Student: The target is a 5'-deoxynucleotidase from unclassified Caudoviricetes, and the binder is a 71-residue minibinder.
Target sequence: MQLVDRIRAVREAAAVQRCHTVPHLSSYSNGAHTYGVCVLLRLLWPDEPHLVDFALFHDTPERWTGDVPSQVINRHNDLRDALAREDERISGRLHLPCEHALDFESFIKLKACDRLELWLWTWEEEALGNKHVLNMRASLDATFADPGSQTPSQVLDLISKFRHEGWRRLPEVLS
Starting binder: PTLEEIMKMNPKEQQEVKKDMEENRLRPMRRRLMDPSGDLSDEEREELKKEHGELVKLYKEVVAYLRRVAQ

A model of the two together, with the target as the first chain:
Amino acid sequence: MQLVDRIRAVREAAAVQRCHTVPHLSSYSNGAHTYGVCVLLRLLWPDEPHLVDFALFHDTPERWTGDVPSQVINRHNDLRDALAREDERISGRLHLPCEHALDFESFIKLKACDRLELWLWTWEEEALGNKHVLNMRASLDATFADPGSQTPSQVLDLISKFRHEGWRRLPEVLS
Amino acid sequence: PTLEEIMKMNPKEQQEVKKDMEENRLRPMRRRLMDPSGDLSDEEREELKKEHGELVKLYKEVVAYLRRVAQ
């Protein structure tokens, strides 16, 4: 696929809206989510640039598959497998990074930051007055609390600090 | 198979090996590692992580090779 078309694909994927089954006050595009994930990875593991390289493109297939809710995917192994094959097919056509090229620890870091980015968004939405995100956040909290999720300690430490300090905005004048 | 063995295959066989690595080896290994209810001991988990990592290295070499020859 030509570079021009790969650029079109990424830009179109960035516009795909997330969390469409939950009412929310702000837009939540794949572009906004992807930026948040990349920033978290860059701040937490600055010596591992391959994490950001993957994360930049990880949701690009959603331009064609849409954002399928994880609770549906997790209930149906056949659906999960079919979506994984389609994601791989699309990524292959676009010459994008592939999950199969990630070692397990890198995969875990990416999944943890993907979850953490969404978790932060739920707090931002609640601060705007949205109570509809509370069940979603409770699900994320349960995942972070489950040792089986293998969430890195660096992510758990951040979650602990956010909870302790409470949700707040930084000063309008940064000194 | 090794990268050298894969390089000697025809393009159809190479794609079949790549697909087999993805669907029948890498994905199941990763899912086993992710499954908290699995019956893996800590020792078995570390061995599986090692095996997965070795296969990831081979897979990356295969993908890089196949991309290069398709140009």
Every structure and every binding effect we discuss is a model's prediction, not a laboratory result.

Student: The first round makes two edits to the binder: R to L at position 30 and R to H at position 45. R30, on helix 2, forms a salt bridge (a pairing of opposite charges) with the target's E99 and lies against its F104 and F107. R45, on helix 3, only grazes the target's Q150. Tighter or looser predicted binding after these edits?

Tutor: Looser, by a large margin in the predictions, so the starting design stays the current lead. The model can no longer place the binder with confidence, so there are no new contacts to read. A likely factor is that L30 is greasy but uncharged and cannot pair with E99, though H45 changed at the same time.

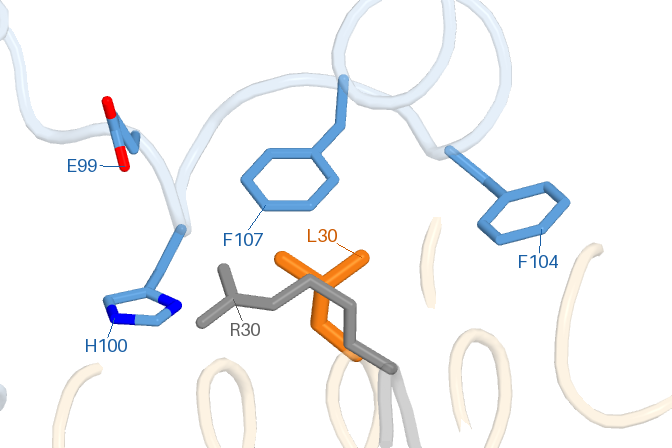
Close-up of R30L, with the old side chain in gray, the new one in orange and the target's E99, H100, F104 and F107 in blue. These views use one predicted model apiece and draw its polar contacts as dashes; the discussion ignores those that don't recur across predictions.

Student: Next, R to K at position 31 and K to R at position 60. R31, on helix 2, pairs with the target's D81 and lies along R80, a residue of its own charge. K60, on helix 3, rests on the target's A101. Is this variant going to bind the target worse?

Tutor: No, about equally, by prediction, and the lead is unchanged. K31 keeps the salt bridge with D81 but loses its contact with R80. R60 still rests on A101, and its side chain adds a hydrogen bond to that residue's backbone. Presumably K31 is tolerated because it keeps the positive charge that D81 calls for.

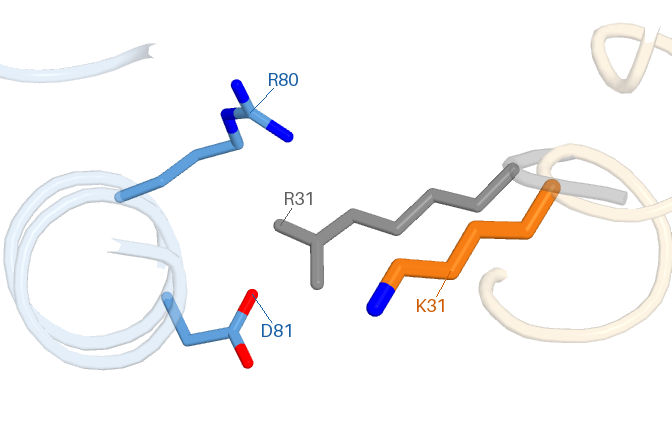
Close-up of R31K beside the target's R80 and D81.

Student: This round has R to K at position 30 and K to R at position 49. We know R30's place by E99, F104 and F107. K49, on helix 3, touches the target's F104 and pairs with E105. Do these edits undermine what the current lead already does well against the target?

Tutor: No, the variant keeps pace in the predictions, without displacing the lead. K30 holds both the salt bridge with E99 and the contact with the two phenylalanines. R49 stays on F104 but loses its pairing with E105. The likely reason for the level result is that both positions keep their positive charge and most of their contacts.

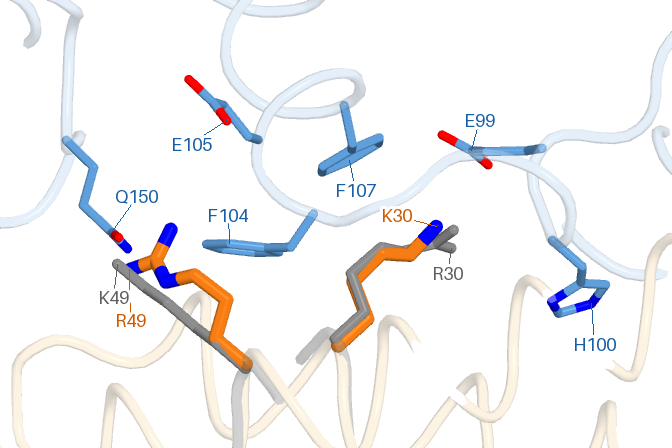
Close-up of R30K and K49R, with the target's E99, H100, F104, E105, F107 and Q150.

Student: Now E to Y at position 22 and L to F at position 26, both on helix 2. E22 touches the target's H100 while sitting near E88, which has the same negative charge. L26 also rests on H100. True or false: this variant would outperform the current lead in predicted binding.

Tutor: False, it would underperform, and badly, according to the model. The lead stands. The complex can't be placed confidently, so no new contacts can be described. Both new side chains are bulky rings, and crowding around H100 is a plausible cause, but the round can't say which edit matters more.

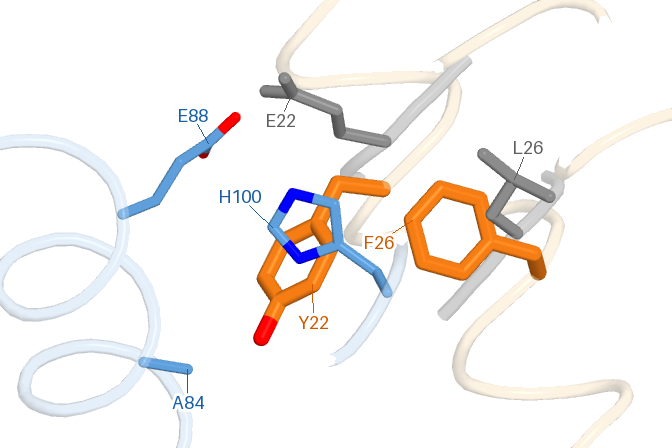
Close-up of E22Y and L26F near the target's A84, E88 and H100.

Student: Back to position 31, with R to Q, together with K to E at position 60. In the lead, R31 pairs with D81 and K60 rests on A101. After these edits, is predicted binding to the target going down?

Tutor: Yes, it goes down, a plain loss, and the lead is kept. Q31 hardly meets R80 or D81 any more, while E60 still rests on A101. Q has no charge to offer D81, which probably hurts, since K at this position kept that pairing and held level. The charge reversal at position 60 may contribute too.

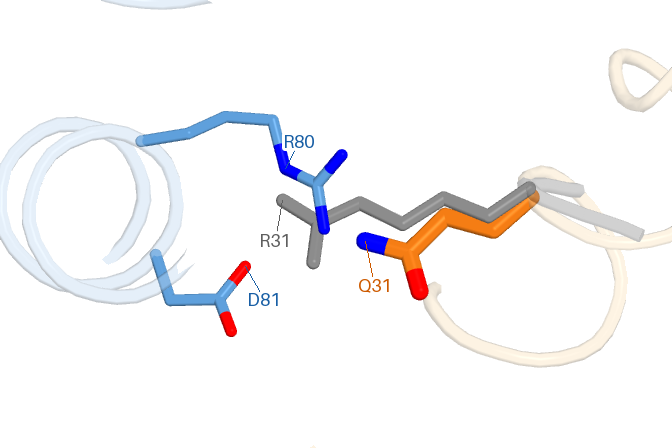
Close-up of R31Q beside the target's R80 and D81.

Student: The next edits are E to M at position 22 and M to F at position 34, both on helix 2. E22 sits by H100 and E88. M34 lies among the target's F104, F107, I108 and K111. Should I expect these edits to leave predicted binding intact, or change it?

Tutor: Change it, much for the worse, so the lead is not replaced. M22 reaches E88, H100 and A101, and F34 touches the same four residues as M34 did. The damage shows elsewhere: R30 shifts onto H100 and loses its salt bridge with E99, while L26 and Y59 lose H100. That lost charge pairing is a probable cause, whichever edit set it off.

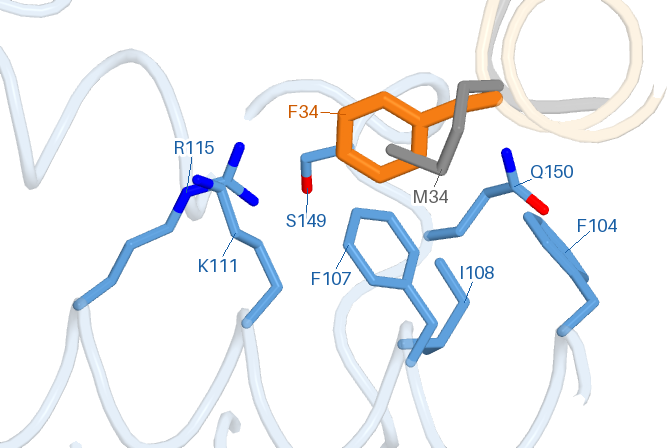
Close-up of M34F, with the target's F104, F107, I108, K111, R115, S149 and Q150.

Student: K to R at position 60 returns, now with R to N at position 67, further along helix 3. K60 rests on A101, and R67 only brushes the target's H95. Tighter or looser predicted binding?

Tutor: Tighter, a plain gain, so this variant becomes the current lead. R60 again adds a side-chain hydrogen bond to the backbone of A101, and N67 now contacts H95 and hydrogen-bonds to it. Those two polar contacts may explain the gain. K60R was level in its earlier pairing, but that doesn't prove N67 does the work here.

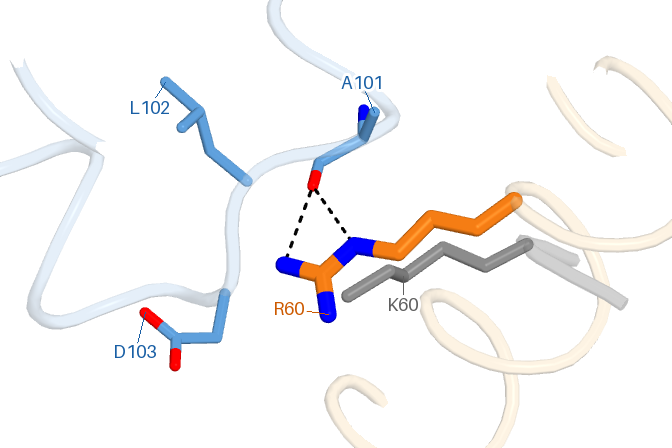
Close-up of K60R near the target's A101, L102 and D103.

Student: From this new lead, E to T at position 23 and Y to W at position 59. E23, on helix 2, touches the target's R85, with E88 nearby. Y59, on helix 3, lies against C98, H100 and A101. Is this variant going to bind the target worse?

Tutor: Yes, worse, in the predictions, and the lead holds. T23 has no lasting contact with the target. W59 touches the same three residues as Y59, but the binder's H52 loses F104. The larger W may have nudged its neighbours, though the contacts can't settle which edit is to blame.

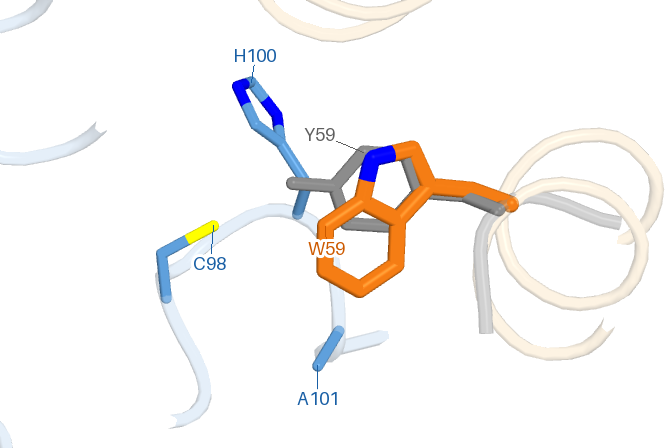
Close-up of Y59W against the target's C98, H100 and A101.

Student: Position 23 again, this time E to D, with M to L at position 34. E23 sits by R85 and E88, and M34 now touches F104, F107 and I108. Do these edits undermine what the lead does well?

Tutor: No, the variant builds on it: predicted binding improves plainly, and it becomes the current lead. D23 keeps the same neighbours as E23, and L34 keeps both phenylalanines but gives up I108. Each edit preserves the character of its residue, one negative and one greasy. That explains why little is lost, but the contacts don't show where the gain comes from.

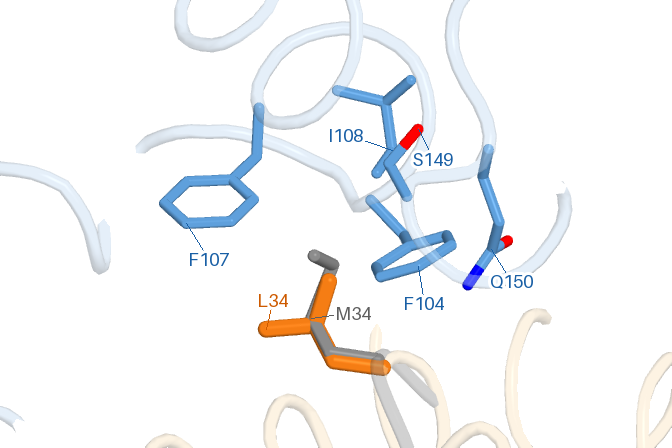
Close-up of M34L, with the target's F104, F107, I108, S149 and Q150.

Student: Now R to N at position 30 and V to W at position 56. R30 still pairs with E99 and covers F104 and F107. V56, on helix 3, fits against the target's A101, L102 and D103. True or false: this variant would outperform the lead in predicted binding.

Tutor: False, it would fall far short, and the lead carries on. The model finds no placement it trusts, so the new contacts are unknown. N30 lacks the charge to pair with E99, and W56 is much larger than V. Either could be responsible.

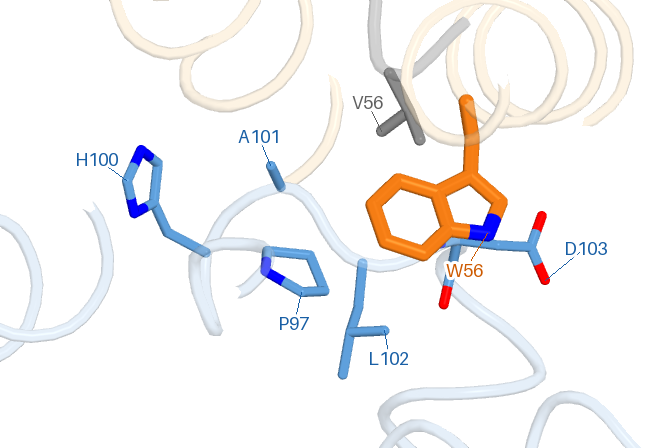
Close-up of V56W near the target's P97, H100, A101, L102 and D103.

Student: Next, R to Y at position 27 and A to R at position 70. R27, on helix 2, pairs with E88 although R85, of like charge, is close. A70, on helix 3, just grazes H95. Is predicted binding going down after these edits?

Tutor: No, it stays level, and the lead is unchanged. Y27 leaves E88 but touches D81 and A84, with a hydrogen bond to D81. R70 gains contact and a hydrogen bond with H95. Against that, the binder's R31 loses its salt bridge with D81. The simplest reading is a trade, with new contacts making up for lost ones.

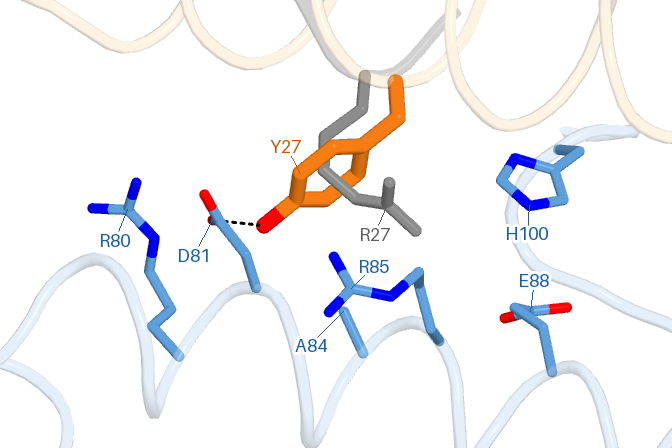
Close-up of R27Y among the target's R80, D81, A84, R85, E88 and H100.

Student: This round has E to Q at position 22 and R to K at position 60. E22 touches E88 and H100, and R60 holds the backbone of A101. Should I expect predicted binding to stay intact, or change?

Tutor: Change, and much for the worse, so the lead remains. Q22 keeps H100 and even hydrogen-bonds to E88. K60 still rests on A101 but loses the hydrogen bond. Nearby, V56 loses D103, Y59 loses C98 and N67 loses H95. These look like modest losses, and they don't fully explain so large a drop.

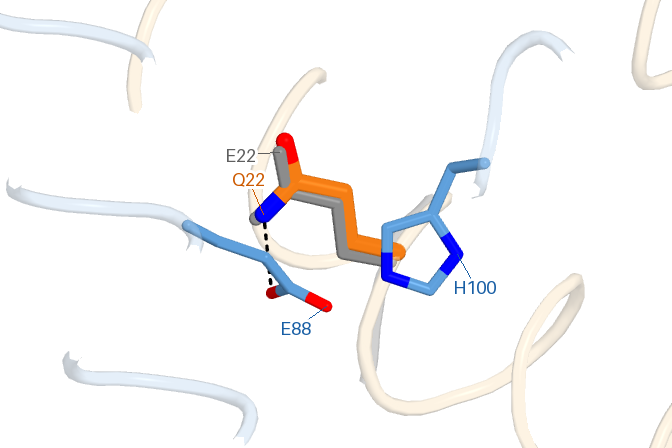
Close-up of E22Q beside the target's E88 and H100.

Student: D to G at position 23 and K to Q at position 49 come next. D23 sits against R85 with E88 near, and K49 touches F104 and pairs with E105. Tighter or looser predicted binding?

Tutor: Neither, really, so the lead stays. G23 has no side chain to reach the target, and Q49 keeps F104 but not the pairing with E105. Meanwhile R27 gains A84, R30 gains more contact with E99, and R31 touches R80. Those gains may offset the losses.

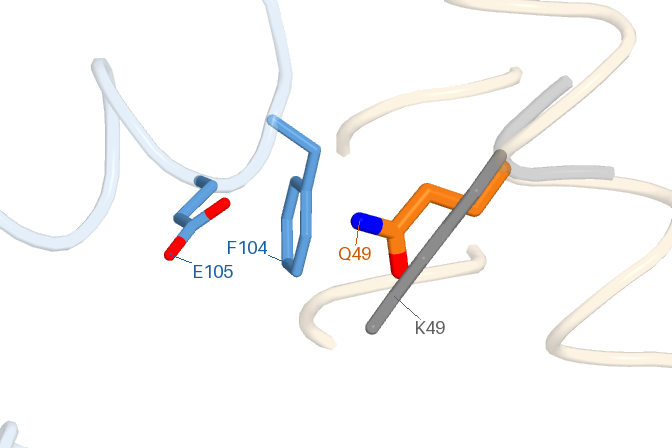
Close-up of K49Q near the target's F104 and E105.

Student: Now P to M at position 1 and P to T at position 36, both in loops. P1 has no steady contact with the target, and P36 touches G148. Is this variant going to bind the target worse?

Tutor: No, better, by a plain predicted margin, and it becomes the current lead. M1 still makes no steady contact, while T36 keeps G148 and also reaches Q150. The added contact between two polar residues is a reasonable explanation, though P1M was not tested apart from it.

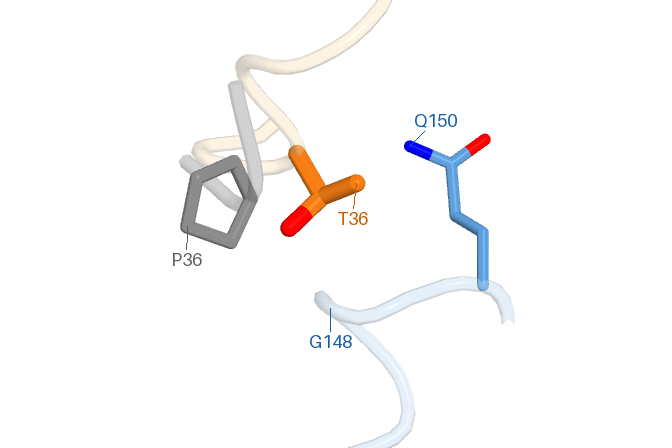
Close-up of P36T beside the target's G148 and Q150.

Student: On this lead, K to D at position 19 and D to Y at position 23, both on helix 2. K19 only skims R85, whereas D23 now forms a salt bridge with it. Do these edits undermine what the lead does well?

Tutor: Yes, predicted binding is plainly worse, and the lead is kept. D19 makes no steady contact. Y23 touches R85 and E88, with a hydrogen bond to E88, while R27 switches its pairing from E88 to D81, and V56 loses D103. Since G23 was tolerated without the R85 contact, this reshuffling of neighbours may matter more than the lost salt bridge.

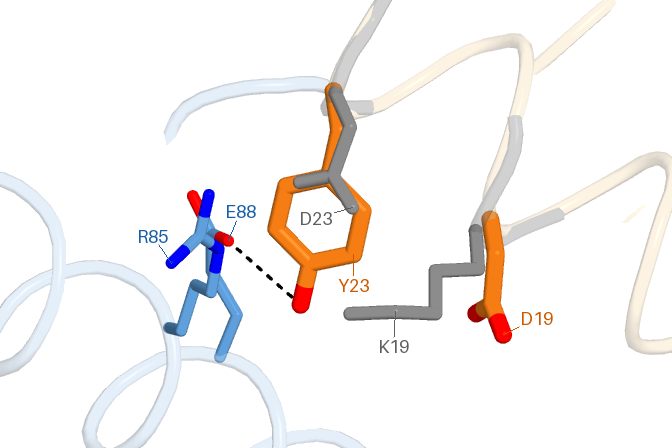
Close-up of D23Y and K19D near the target's R85 and E88.

Student: R to S at position 27 and N to K at position 67. R27 pairs with E88, and N67 rests on H95. True or false: this variant would outperform the lead in predicted binding.

Tutor: False, it would underperform, plainly, and the lead stands. S27 scarcely meets H100, K67 has no steady contact, and R31 loses its salt bridge with D81. S is short and uncharged, so it probably cannot replace what R27 did. Y27, which held level, had found new contacts of its own.

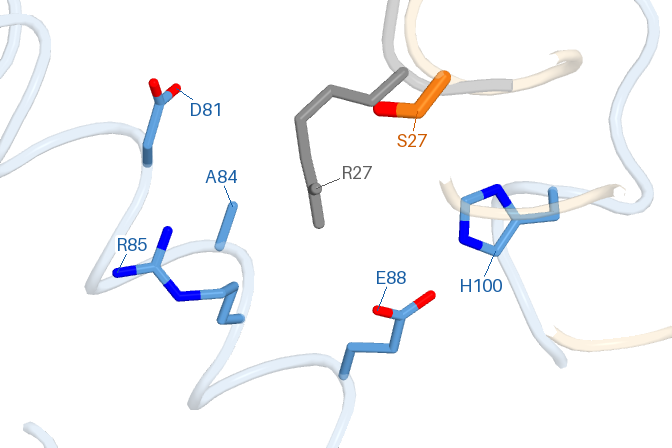
Close-up of R27S among the target's D81, A84, R85, E88 and H100.

Student: L to T at position 55 and L to F at position 58, both on helix 3. Neither leucine has a steady contact with the target. Is predicted binding going down?

Tutor: No, it stays level, and the lead is retained. T55 and F58 make no steady contact either, which probably explains why the prediction hardly moves.

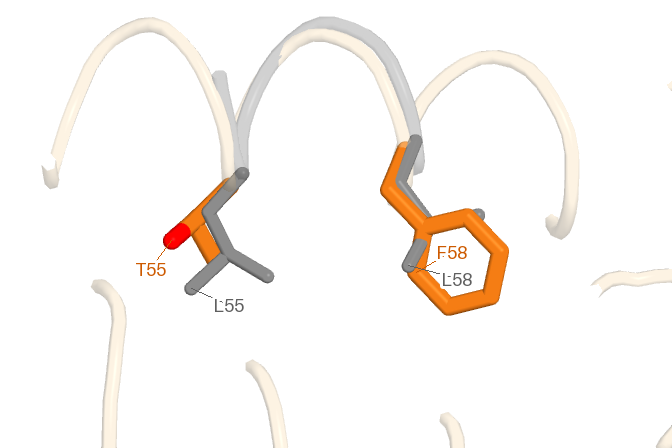
Close-up of L55T and L58F, with no target residue close enough to be drawn.

Student: E to A at position 22 and R to K at position 30. E22 touches H100 near E88, and R30 pairs with E99 over F104 and F107. Should I expect predicted binding to stay intact, or change?

Tutor: Change, for the worse, plainly, so the lead is not replaced. K30 keeps all of R30's contacts, and A22 still touches H100. R27 even gains a hydrogen bond to H100, and Y59 gains one to E88. The contacts therefore don't explain the drop. R30K held level in its earlier pairing, which casts some suspicion on A22 without proving it.

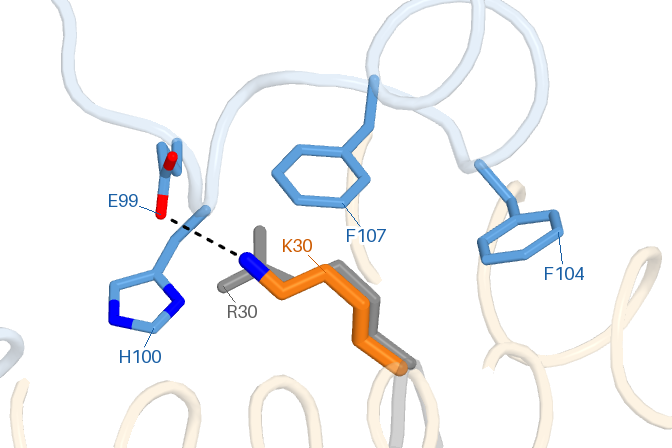
Close-up of R30K, with the target's E99, H100, F104 and F107.

Student: Which design finishes as the best, then?

Tutor: The one carrying P1M, E23D, M34L, P36T, K60R and R67N. It is predicted to bind far better than the starting design.
Final binder: MTLEEIMKMNPKEQQEVKKDMEDNRLRPMRRRLLDTSGDLSDEEREELKKEHGELVKLYREVVAYLNRVAQ

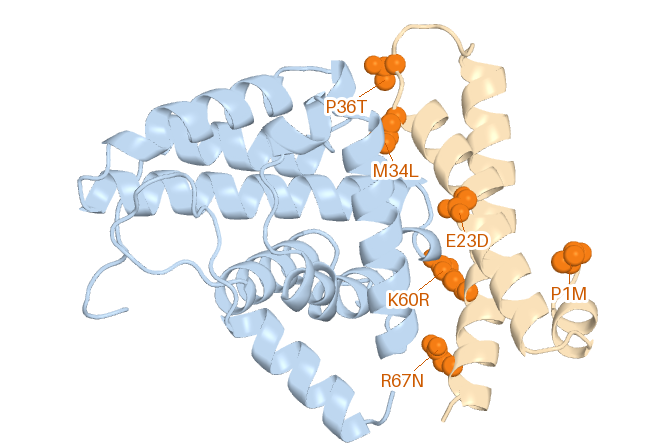
The whole final complex, target in pale blue and binder in pale orange, with the side chains that differ from the start as orange spheres.

Student: So what does this target want from a binder?

Tutor: The predictions favor positive charge on helix 2, facing the target's acidic residues. Position 30 matters most clearly: R or K can pair with E99 and cover F104 and F107, while both rounds with an uncharged residue there collapsed. Position 31 wants R or K for D81. Position 27 suits R, facing E88; Y was tolerated, but S was in a losing pair.

Keep E at position 22. Y, M, Q and A all came out worse, though always alongside another edit, and the contacts don't explain why. At position 23, D is the best choice seen, close to R85; G held level, while T and Y were in losing pairs.

Position 34 wants a greasy side chain against F104 and F107. L was in a winning pair and the bulkier F in a losing one. On helix 3, the predictions favor R at position 60 for the backbone of A101 and N at position 67 for H95. V56 and Y59 are best left alone, since W at either was in a losing pair. T at position 36 reaches G148 and Q150.

Position 49 is more forgiving: K, R and Q all touch F104, and the pairing with E105 looks dispensable. Positions 55 and 58 lie away from the target, so edits there are expected to do little for binding. Above all, avoid removing the positive charge that faces E99 and D81, and be wary of adding bulk where the fit is already close.